Side-chain changes in a nanobody against a Shewanella helicase

The target is a DEAD/DEAH box helicase from Shewanella.

Target sequence: MQLRKWQSECVNRTLKHFNTQHRHFLCLATPGAGKTIMAAEVAAQLLEEGLIDFVLCFSPSINISQGIKSAFSKRLDCRFDGVIGAIGCSYTYQSMLSFNEDFWQLLKRNRVLVVFDEIHHCSGSSLDDANAWGEEILLNIQNQAEYTLALTVIRTANTGHATKQHSLVRSFLD

Starting nanobody, numbered sequentially along the chain: QVQLVESGGGLVQVGGSLRLSCVVSGSKYAINNVGWYRQAPGKRREMVADIIKGENIEYAGSVKGRFTISRDNAKKTSYLQMNNVKPEDTGVYYCRLVFGFDYWGQGTQVTVSS

In silico complex, binder last:
């Protein structure tokens, strides 16, 4: 698969970051299928080097999730549907509210790359009581993953809430 | 299609040794998280040895120090080296993919004779 120059640079930066024992990387990218292809390339190289066992992706909608499933299945030449023999699975953020013990055992026992696509949509744009519980679940997932890759467009406009709204994003900068 | 096939079982005398193999086929990438379980007659299936997150090895207390799990990524094979076997080690041994709780090999019988 041919990568555009910016994709190759992001892949190299992400892999270098993981190679220096940093587990979490935030990629600031324009929206679109180009960032999904970049993320799939990171997953492919980690799998090829035997650094991860499984890949999980999260996104804000079913349509985006299906696109991710297709792109990762194509790049990895493996099933990405979360059943026996698959190399990964694509979920919506909403579906995490229904995760059972089998999901948590997957994270606890395997080296998993977790990709958070459009992470700025995972917890809302403001302080929202309904989304506070979701942030706790996402931070728990991040804590148990071997590596995490977040994809977002962070606006630094004149709002005083940008950094507060992205507490999960701030955790990737540590 | 991913498949797990166990081999190497058989009859072994108390105190003897046996090496079990589990070949994983149908995967493009190496699968490093293959665990070993066993089921004695009339008992529940129990963990024997497992590799957690590709590196951390966990053994059941009853086999610790006697059994060793290992792998050969080039052959996509997991091994269970059973040393100093005891009568209670008798059972059917299964390999298992860690991320697929319901996916098991067919099993291989190990019988320890006194």
């Amino acid at each position: 698969m041919q990568l555009r120059k910016w994709q190759s640079e992001c892949v190299n930066r992400t892999l270098k970051h993981f190679n220096t024992q940093h587990r979490h990387f935030l990629c600031l990218a324009t929206p679109g299928a180009g960032k999904t292809i970049m993320a799939a390339e990171v997953a492919a190289q980690l799998l090829e080097e035997g650094l991860i066992d499984f890949v999980l992706c999260f996104s804000p909608s079913i349509n985006i999730s299906q696109g991710i499933k297709s792109a990762f299945s194509k790049r990895l030449d493996c099933r990405f549907d979360g059943v026996i023999g698959a190399i990964g699975c694509s979920y919506t953020y909403q579906s995490m509210l229904s995760f059972n013990e089998d999901f948590w055992q997957l994270l606890k026992r395997n080296r998993v790359l977790v990709v958070f696509d459009e992470i700025h949509h995972c917890s809302g744009s403001s302080l929202d009581d309904a989304n506070a519980w979701g942030e706790e679940i996402l931070l728990n997932i991040q804590n148990q993953a071997e590596y995490t890759l977040a994809l977002t467009v962070i606006r630094t406009a004149n709002t005083g809430h940008a950094t507060k709204q992205h507490s999960l994003v701030r955790s990737f900068l540590d | 299609q991913v498949q797990l096939v166990e081999s190497g079982g058989g009859l072994v005398q108390v105190g003897g040794s046996l090496r079990l193999s589990c070949v994983v086929s149908g995967s493009k990438y190496a699968i490093n998280n293959v665990g070993w379980y066993r089921q004695a007659p009339g008992k529940r299936r129990e963990m024997v040895a497992d590799i957690i997150k590709g590196e951390n090895i966990e053994y059941a207390g009853s086999v610790k120090g006697r059994f060793t799990i290992s792998r050969d990524n080039a052959k996509k094979t997991s091994y269970l080296q059973m040393n100093n076997v005891k009568p209670e080690d008798t059972g059917v041994y299964y390999c298992r993919l860690v991320f697929g709780f319901d996916y098991w090999g067919q099993g291989t019988q190990v019988t320890v004779s006194s």

All structures and binding effects here are computational predictions, with no experimental measurements behind them.

The first variant is K53R+G54F, in CDR2. Binder K53 lies against target K108, R109 and N110 and hydrogen-bonds to the nearby backbone, while G54 only grazes target D53 and R111. Predicted affinity falls relative to the starting design, which remains the reference. No reliable pose emerges; disturbing the K53 network is a plausible cause, but the changes cannot be separated.

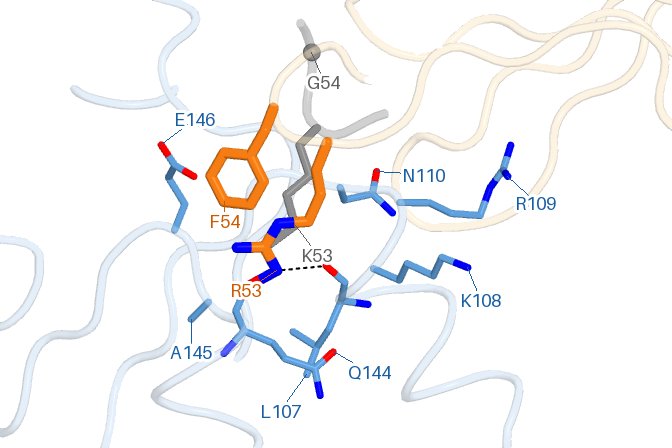
K53R+G54F near target K108, R109, N110 and Q144, with old side chains gray, new ones orange and target residues blue. Dashes in these pictures mark polar contacts in a single prediction; the discussion ignores those that don't recur across predictions.

F101H replaces a CDR3 phenylalanine that has no steady target contact. Predicted affinity is essentially unchanged, so the change is not kept. H101 meets target I84, and binder F99 and Y103 gain contacts with target I87 and G85, without evident benefit.

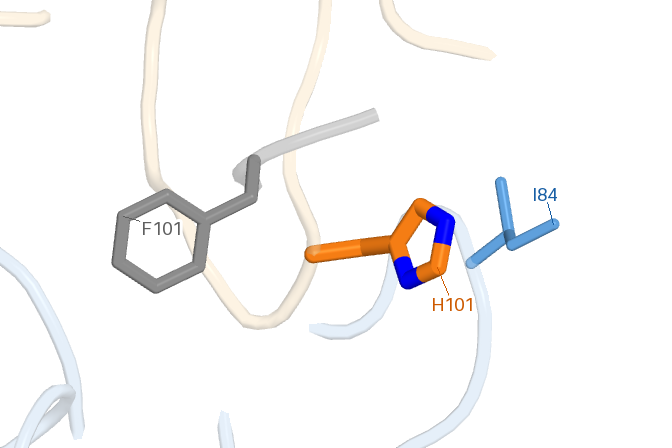
F101H beside target I84, with the old binder superimposed on the new pose.

D50Y+F101H pairs that histidine with a change at CDR2 residue D50, which forms a salt bridge with target R109. The variant is predicted to bind far worse and cannot be placed confidently. Since F101H alone is neutral, the likely cause is trading the carboxylate for a bulky, uncharged ring.

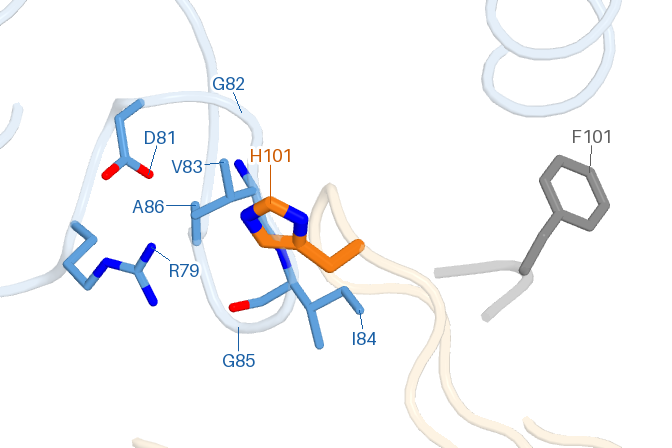
F101H near target V83, I84 and G85, with the variant superimposed on the reference pose.

D50N turns the same partner of target R109 into an amide of similar size. Predicted affinity falls. The pose is uncertain, but a loss with so little change in shape suggests that the negative charge itself matters.

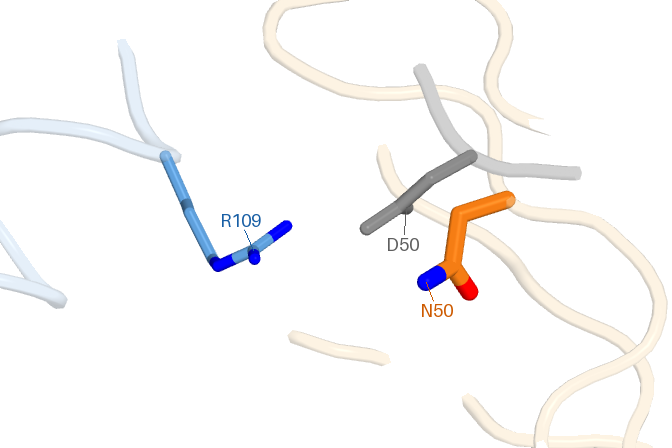
D50N beside target R109.

Y29M+N32Q alters CDR1. Binder Y29 rests against target L47, E48, C78 and I87 and hydrogen-bonds to the L76 backbone; N32 brushes target G50, D53 and R111. Predicted affinity falls sharply, and no dependable pose results. Methionine lacks both ring and hydroxyl, which may explain the loss, although N32Q could contribute.

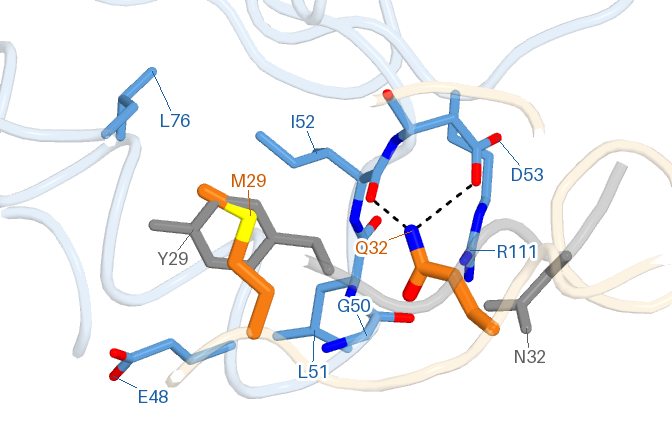
Y29M+N32Q near target E48, D53, L76 and R111.

Y29V+V98L changes the same tyrosine along with CDR3 residue V98, which lightly touches target R109 and N110. This pair is predicted to bind much worse. Its contacts are unresolved, but valine is probably too short to fill the tyrosine's place.

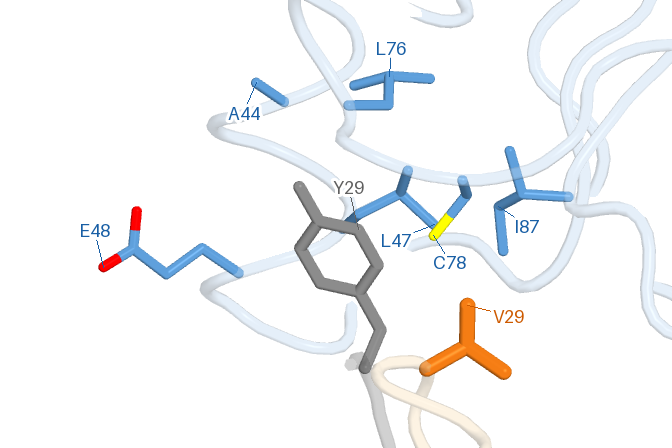
Y29V near target L47, E48, C78 and I87, with the variant superimposed on the reference pose.

G54F+F101N replaces the glycine bordering target D53 and R111 and the phenylalanine with no steady partner. A large fall in predicted affinity follows, with no trustworthy pose. The sparse original contacts do not explain it.

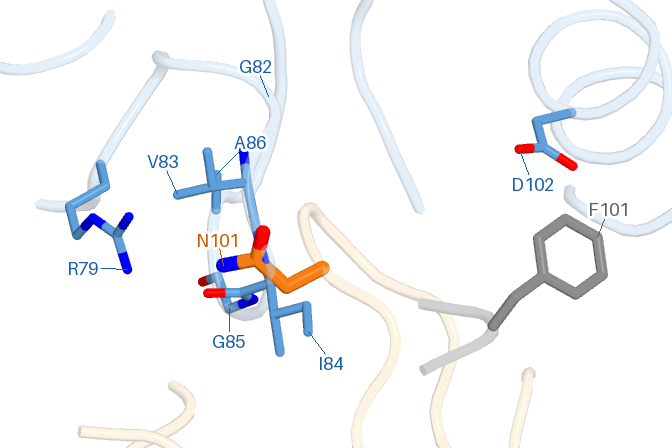
F101N near target V83, I84 and G85, with the variant overlaid on the reference pose.

In I52M+G54L, the same glycine changes together with I52, which leans on target R109. The variant is predicted to bind worse, and its placement is unclear. Flexible methionine may support the arginine less well than branched isoleucine, though neither change is tested alone.

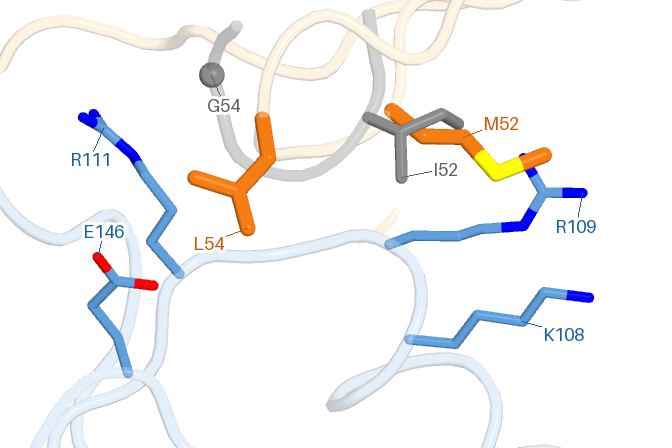
I52M+G54L near target K108, R109, R111 and E146.

Y29V+N32S returns to the tyrosine against target L47 and C78 and the asparagine near target D53. Predicted affinity falls steeply, leaving no reliable pose. All the variants lacking Y29 fare badly despite different accompanying changes, which points to the tyrosine as an anchor.

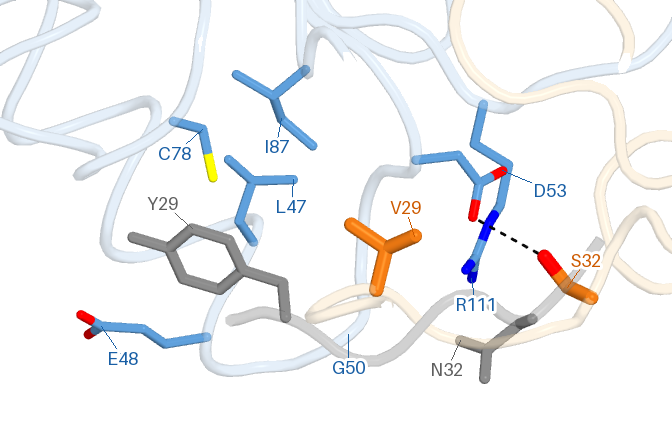
Y29V+N32S near target L47, E48, D53 and C78.

G54A+F99W adds a methyl group at the glycine near target R111 and enlarges CDR3 residue F99, which contacts target F54. Predicted affinity rises, and this variant becomes the reference. A54 now rests on target R111. W99 spreads across target F54, A86 and I87 and hydrogen-bonds to the D53 backbone, while the backbone of binder V98 bonds to target N110. Indole offers more nonpolar surface and a hydrogen-bond donor, but either change could supply the gain.

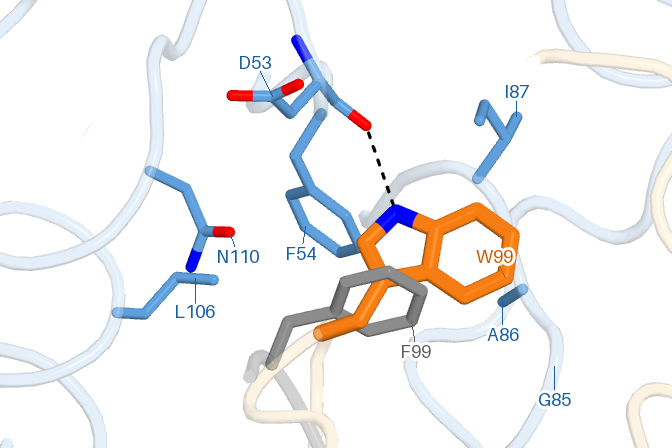
F99W among target D53, F54, A86 and I87.

A54Y puts a large ring in place of the alanine touching target R111. Predicted affinity holds about level, and the reference keeps alanine. Y54 contacts target R111 and hydrogen-bonds to E146, and binder E58 gains a salt bridge with target R109. These gains may be offset as V98 loses its bond to target N110 and W99 leaves target I87.

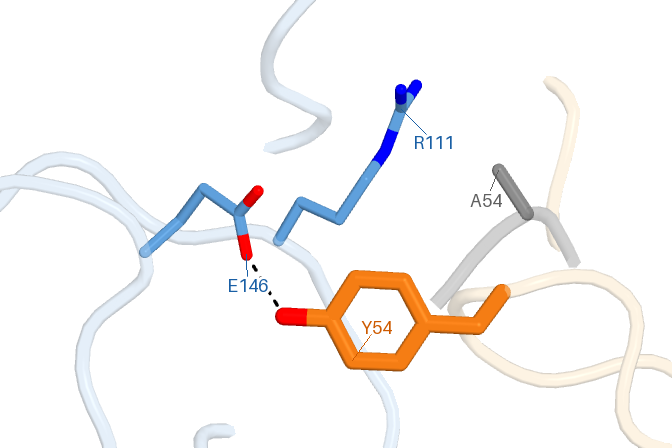
A54Y beside target R111 and E146.

A30N+Y103M changes a CDR1 alanine with no steady contact and a CDR3 tyrosine lying on target I84. The variant is predicted to bind better and becomes the reference. N30 has no steady partner either, and M103 still meets target I84. Methionine may fit that aliphatic surface more comfortably, but the contacts do not establish why the pair helps.

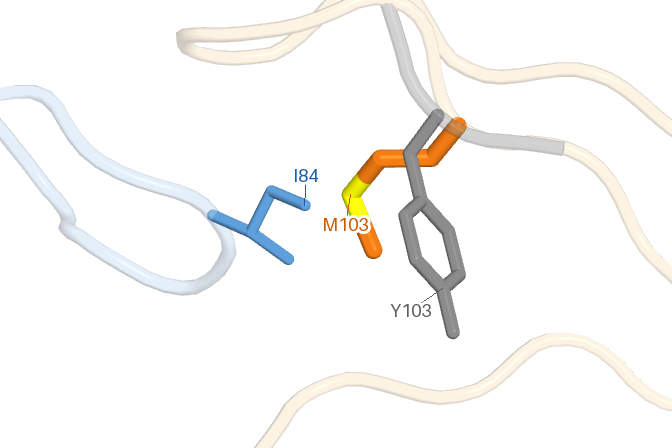
Y103M beside target I84.

N32D+G100D introduces two carboxylates. In the reference, N32 hydrogen-bonds to target D53, and G100 skims target F54 and L106. Predicted affinity falls a long way. D32 forms a salt bridge with target R111 but sits near the like charge of D53; D100 contacts target I84 and bonds to the G85 backbone. Binder Y29 loses target I87, and V98 its bond to target N110. Repulsion and the cost of placing charge against a nonpolar surface probably outweigh the new bonds.

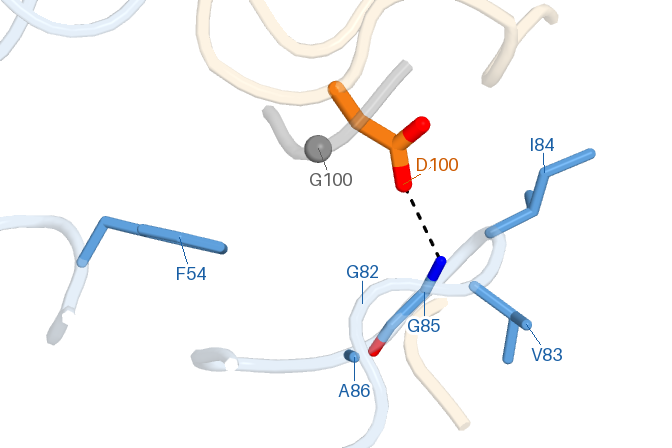
G100D near target F54, I84 and G85.

G100M changes only that glycine beside target F54 and L106. Predicted affinity rises greatly, making this the new reference. M100 packs against target F54 and Y91, and W99 hydrogen-bonds to target N110. At the binder's N terminus, Q1 reaches target R79 and V2 forms a backbone hydrogen bond with target G85. Methionine likely fills hydrophobic space that glycine leaves empty.

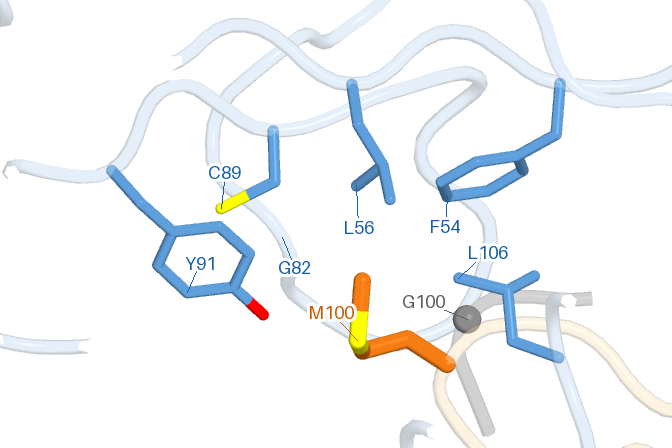
G100M among target F54, L56, Y91 and L106.

F101N+M103Y makes position 101 polar and restores tyrosine at 103. By now F101 lies on target V83 and I84, and M103 on I84 and G85. The variant is predicted to bind far worse. N101 has no steady contact, Y103 retains only target I84, and the new N-terminal contacts disappear. Poorer coverage of this nonpolar loop is a likely reason.

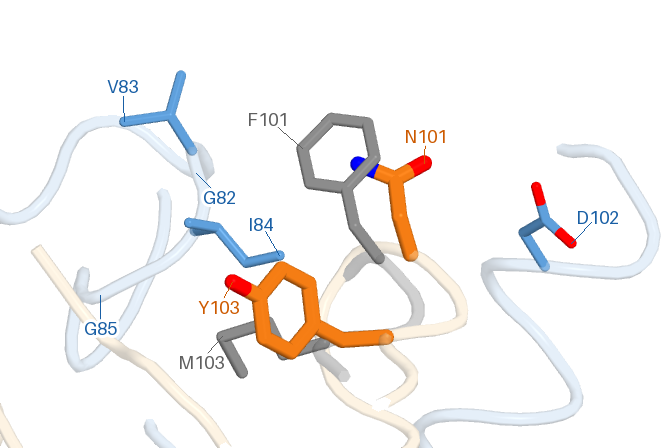
F101N+M103Y near target V83, I84 and G85.

N33Q+M103T lengthens N33, which hydrogen-bonds to target D53, N110 and the R109 backbone, and shortens the residue covering target I84 and G85. Predicted affinity falls sharply. Q33 touches target N110 but bonds only to D53, T103 scarcely reaches target I84, and the new N-terminal contacts are lost. Both positions may depend on side-chain length.

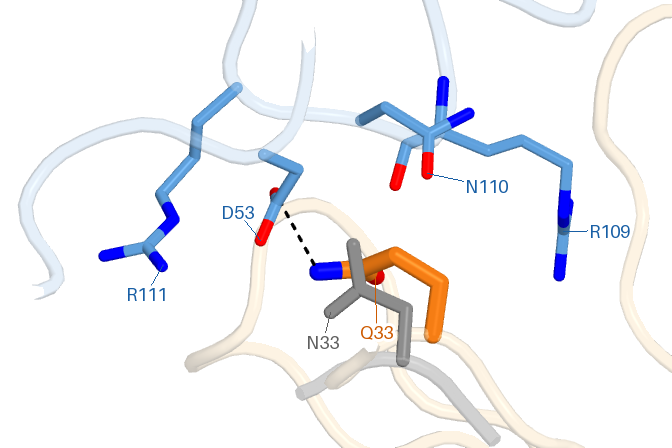
N33Q among target D53, R109, N110 and R111.

N33S+M100F shortens the same hydrogen-bonding asparagine and replaces the methionine against target F54 and Y91 with a ring. This variant is predicted to bind much worse. S33 keeps only the bond to the target R109 backbone. F100 moves to other target residues, including L56, C89 and L106, and the new N-terminal contacts vanish. The thinner polar network, the altered packing or both may be responsible.

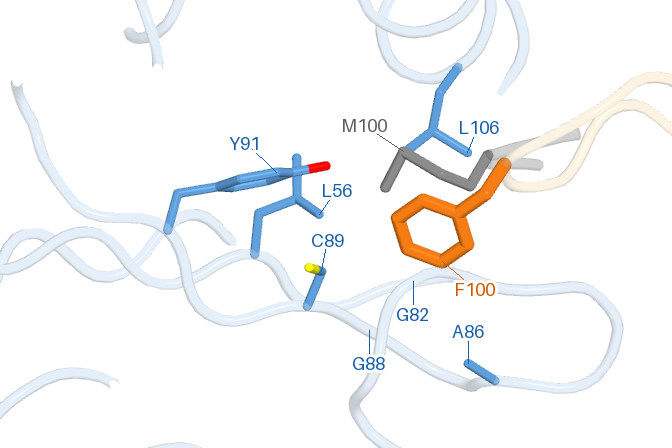
M100F among target L56, C89, Y91 and L106.

The best design overall carries A30N+G54A+F99W+G100M+Y103M. It has a confidently modelled interface and is predicted to bind far better than the starting nanobody.

Final sequence: QVQLVESGGGLVQVGGSLRLSCVVSGSKYNINNVGWYRQAPGKRREMVADIIKAENIEYAGSVKGRFTISRDNAKKTSYLQMNNVKPEDTGVYYCRLVWMFDMWGQGTQVTVSS

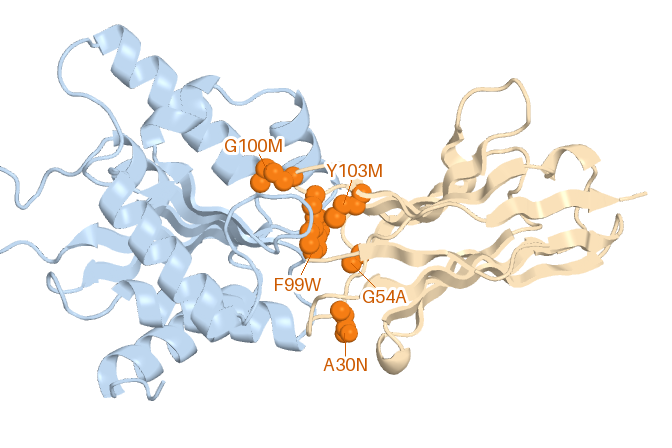
The final complex, with the target pale blue, the binder pale orange and side chains that differ from the start as orange spheres.

Against this target, the predictions favor a hydrophobic CDR3. The clearest evidence is for methionine at binder position 100, against target F54 and Y91. Tryptophan at 99 extends that packing, while F101 and M103 cover the target loop around I84, although support for these comes from paired changes. In CDR1, Y29 supplies an aromatic ring against target L47 and C78.

The polar surface appears to need matched charge and length: a carboxylate at binder position 50 for target R109, and asparagine at 33 to link target D53, R109 and N110. Binder I52 and K53 hold the same target stretch, and alanine suffices at 54, where tyrosine adds no net benefit. The predictions argue against removing Y29 or the charge of D50, and against combinations that resize N33, place acids at 32 and 100, or strip nonpolar cover from target I84.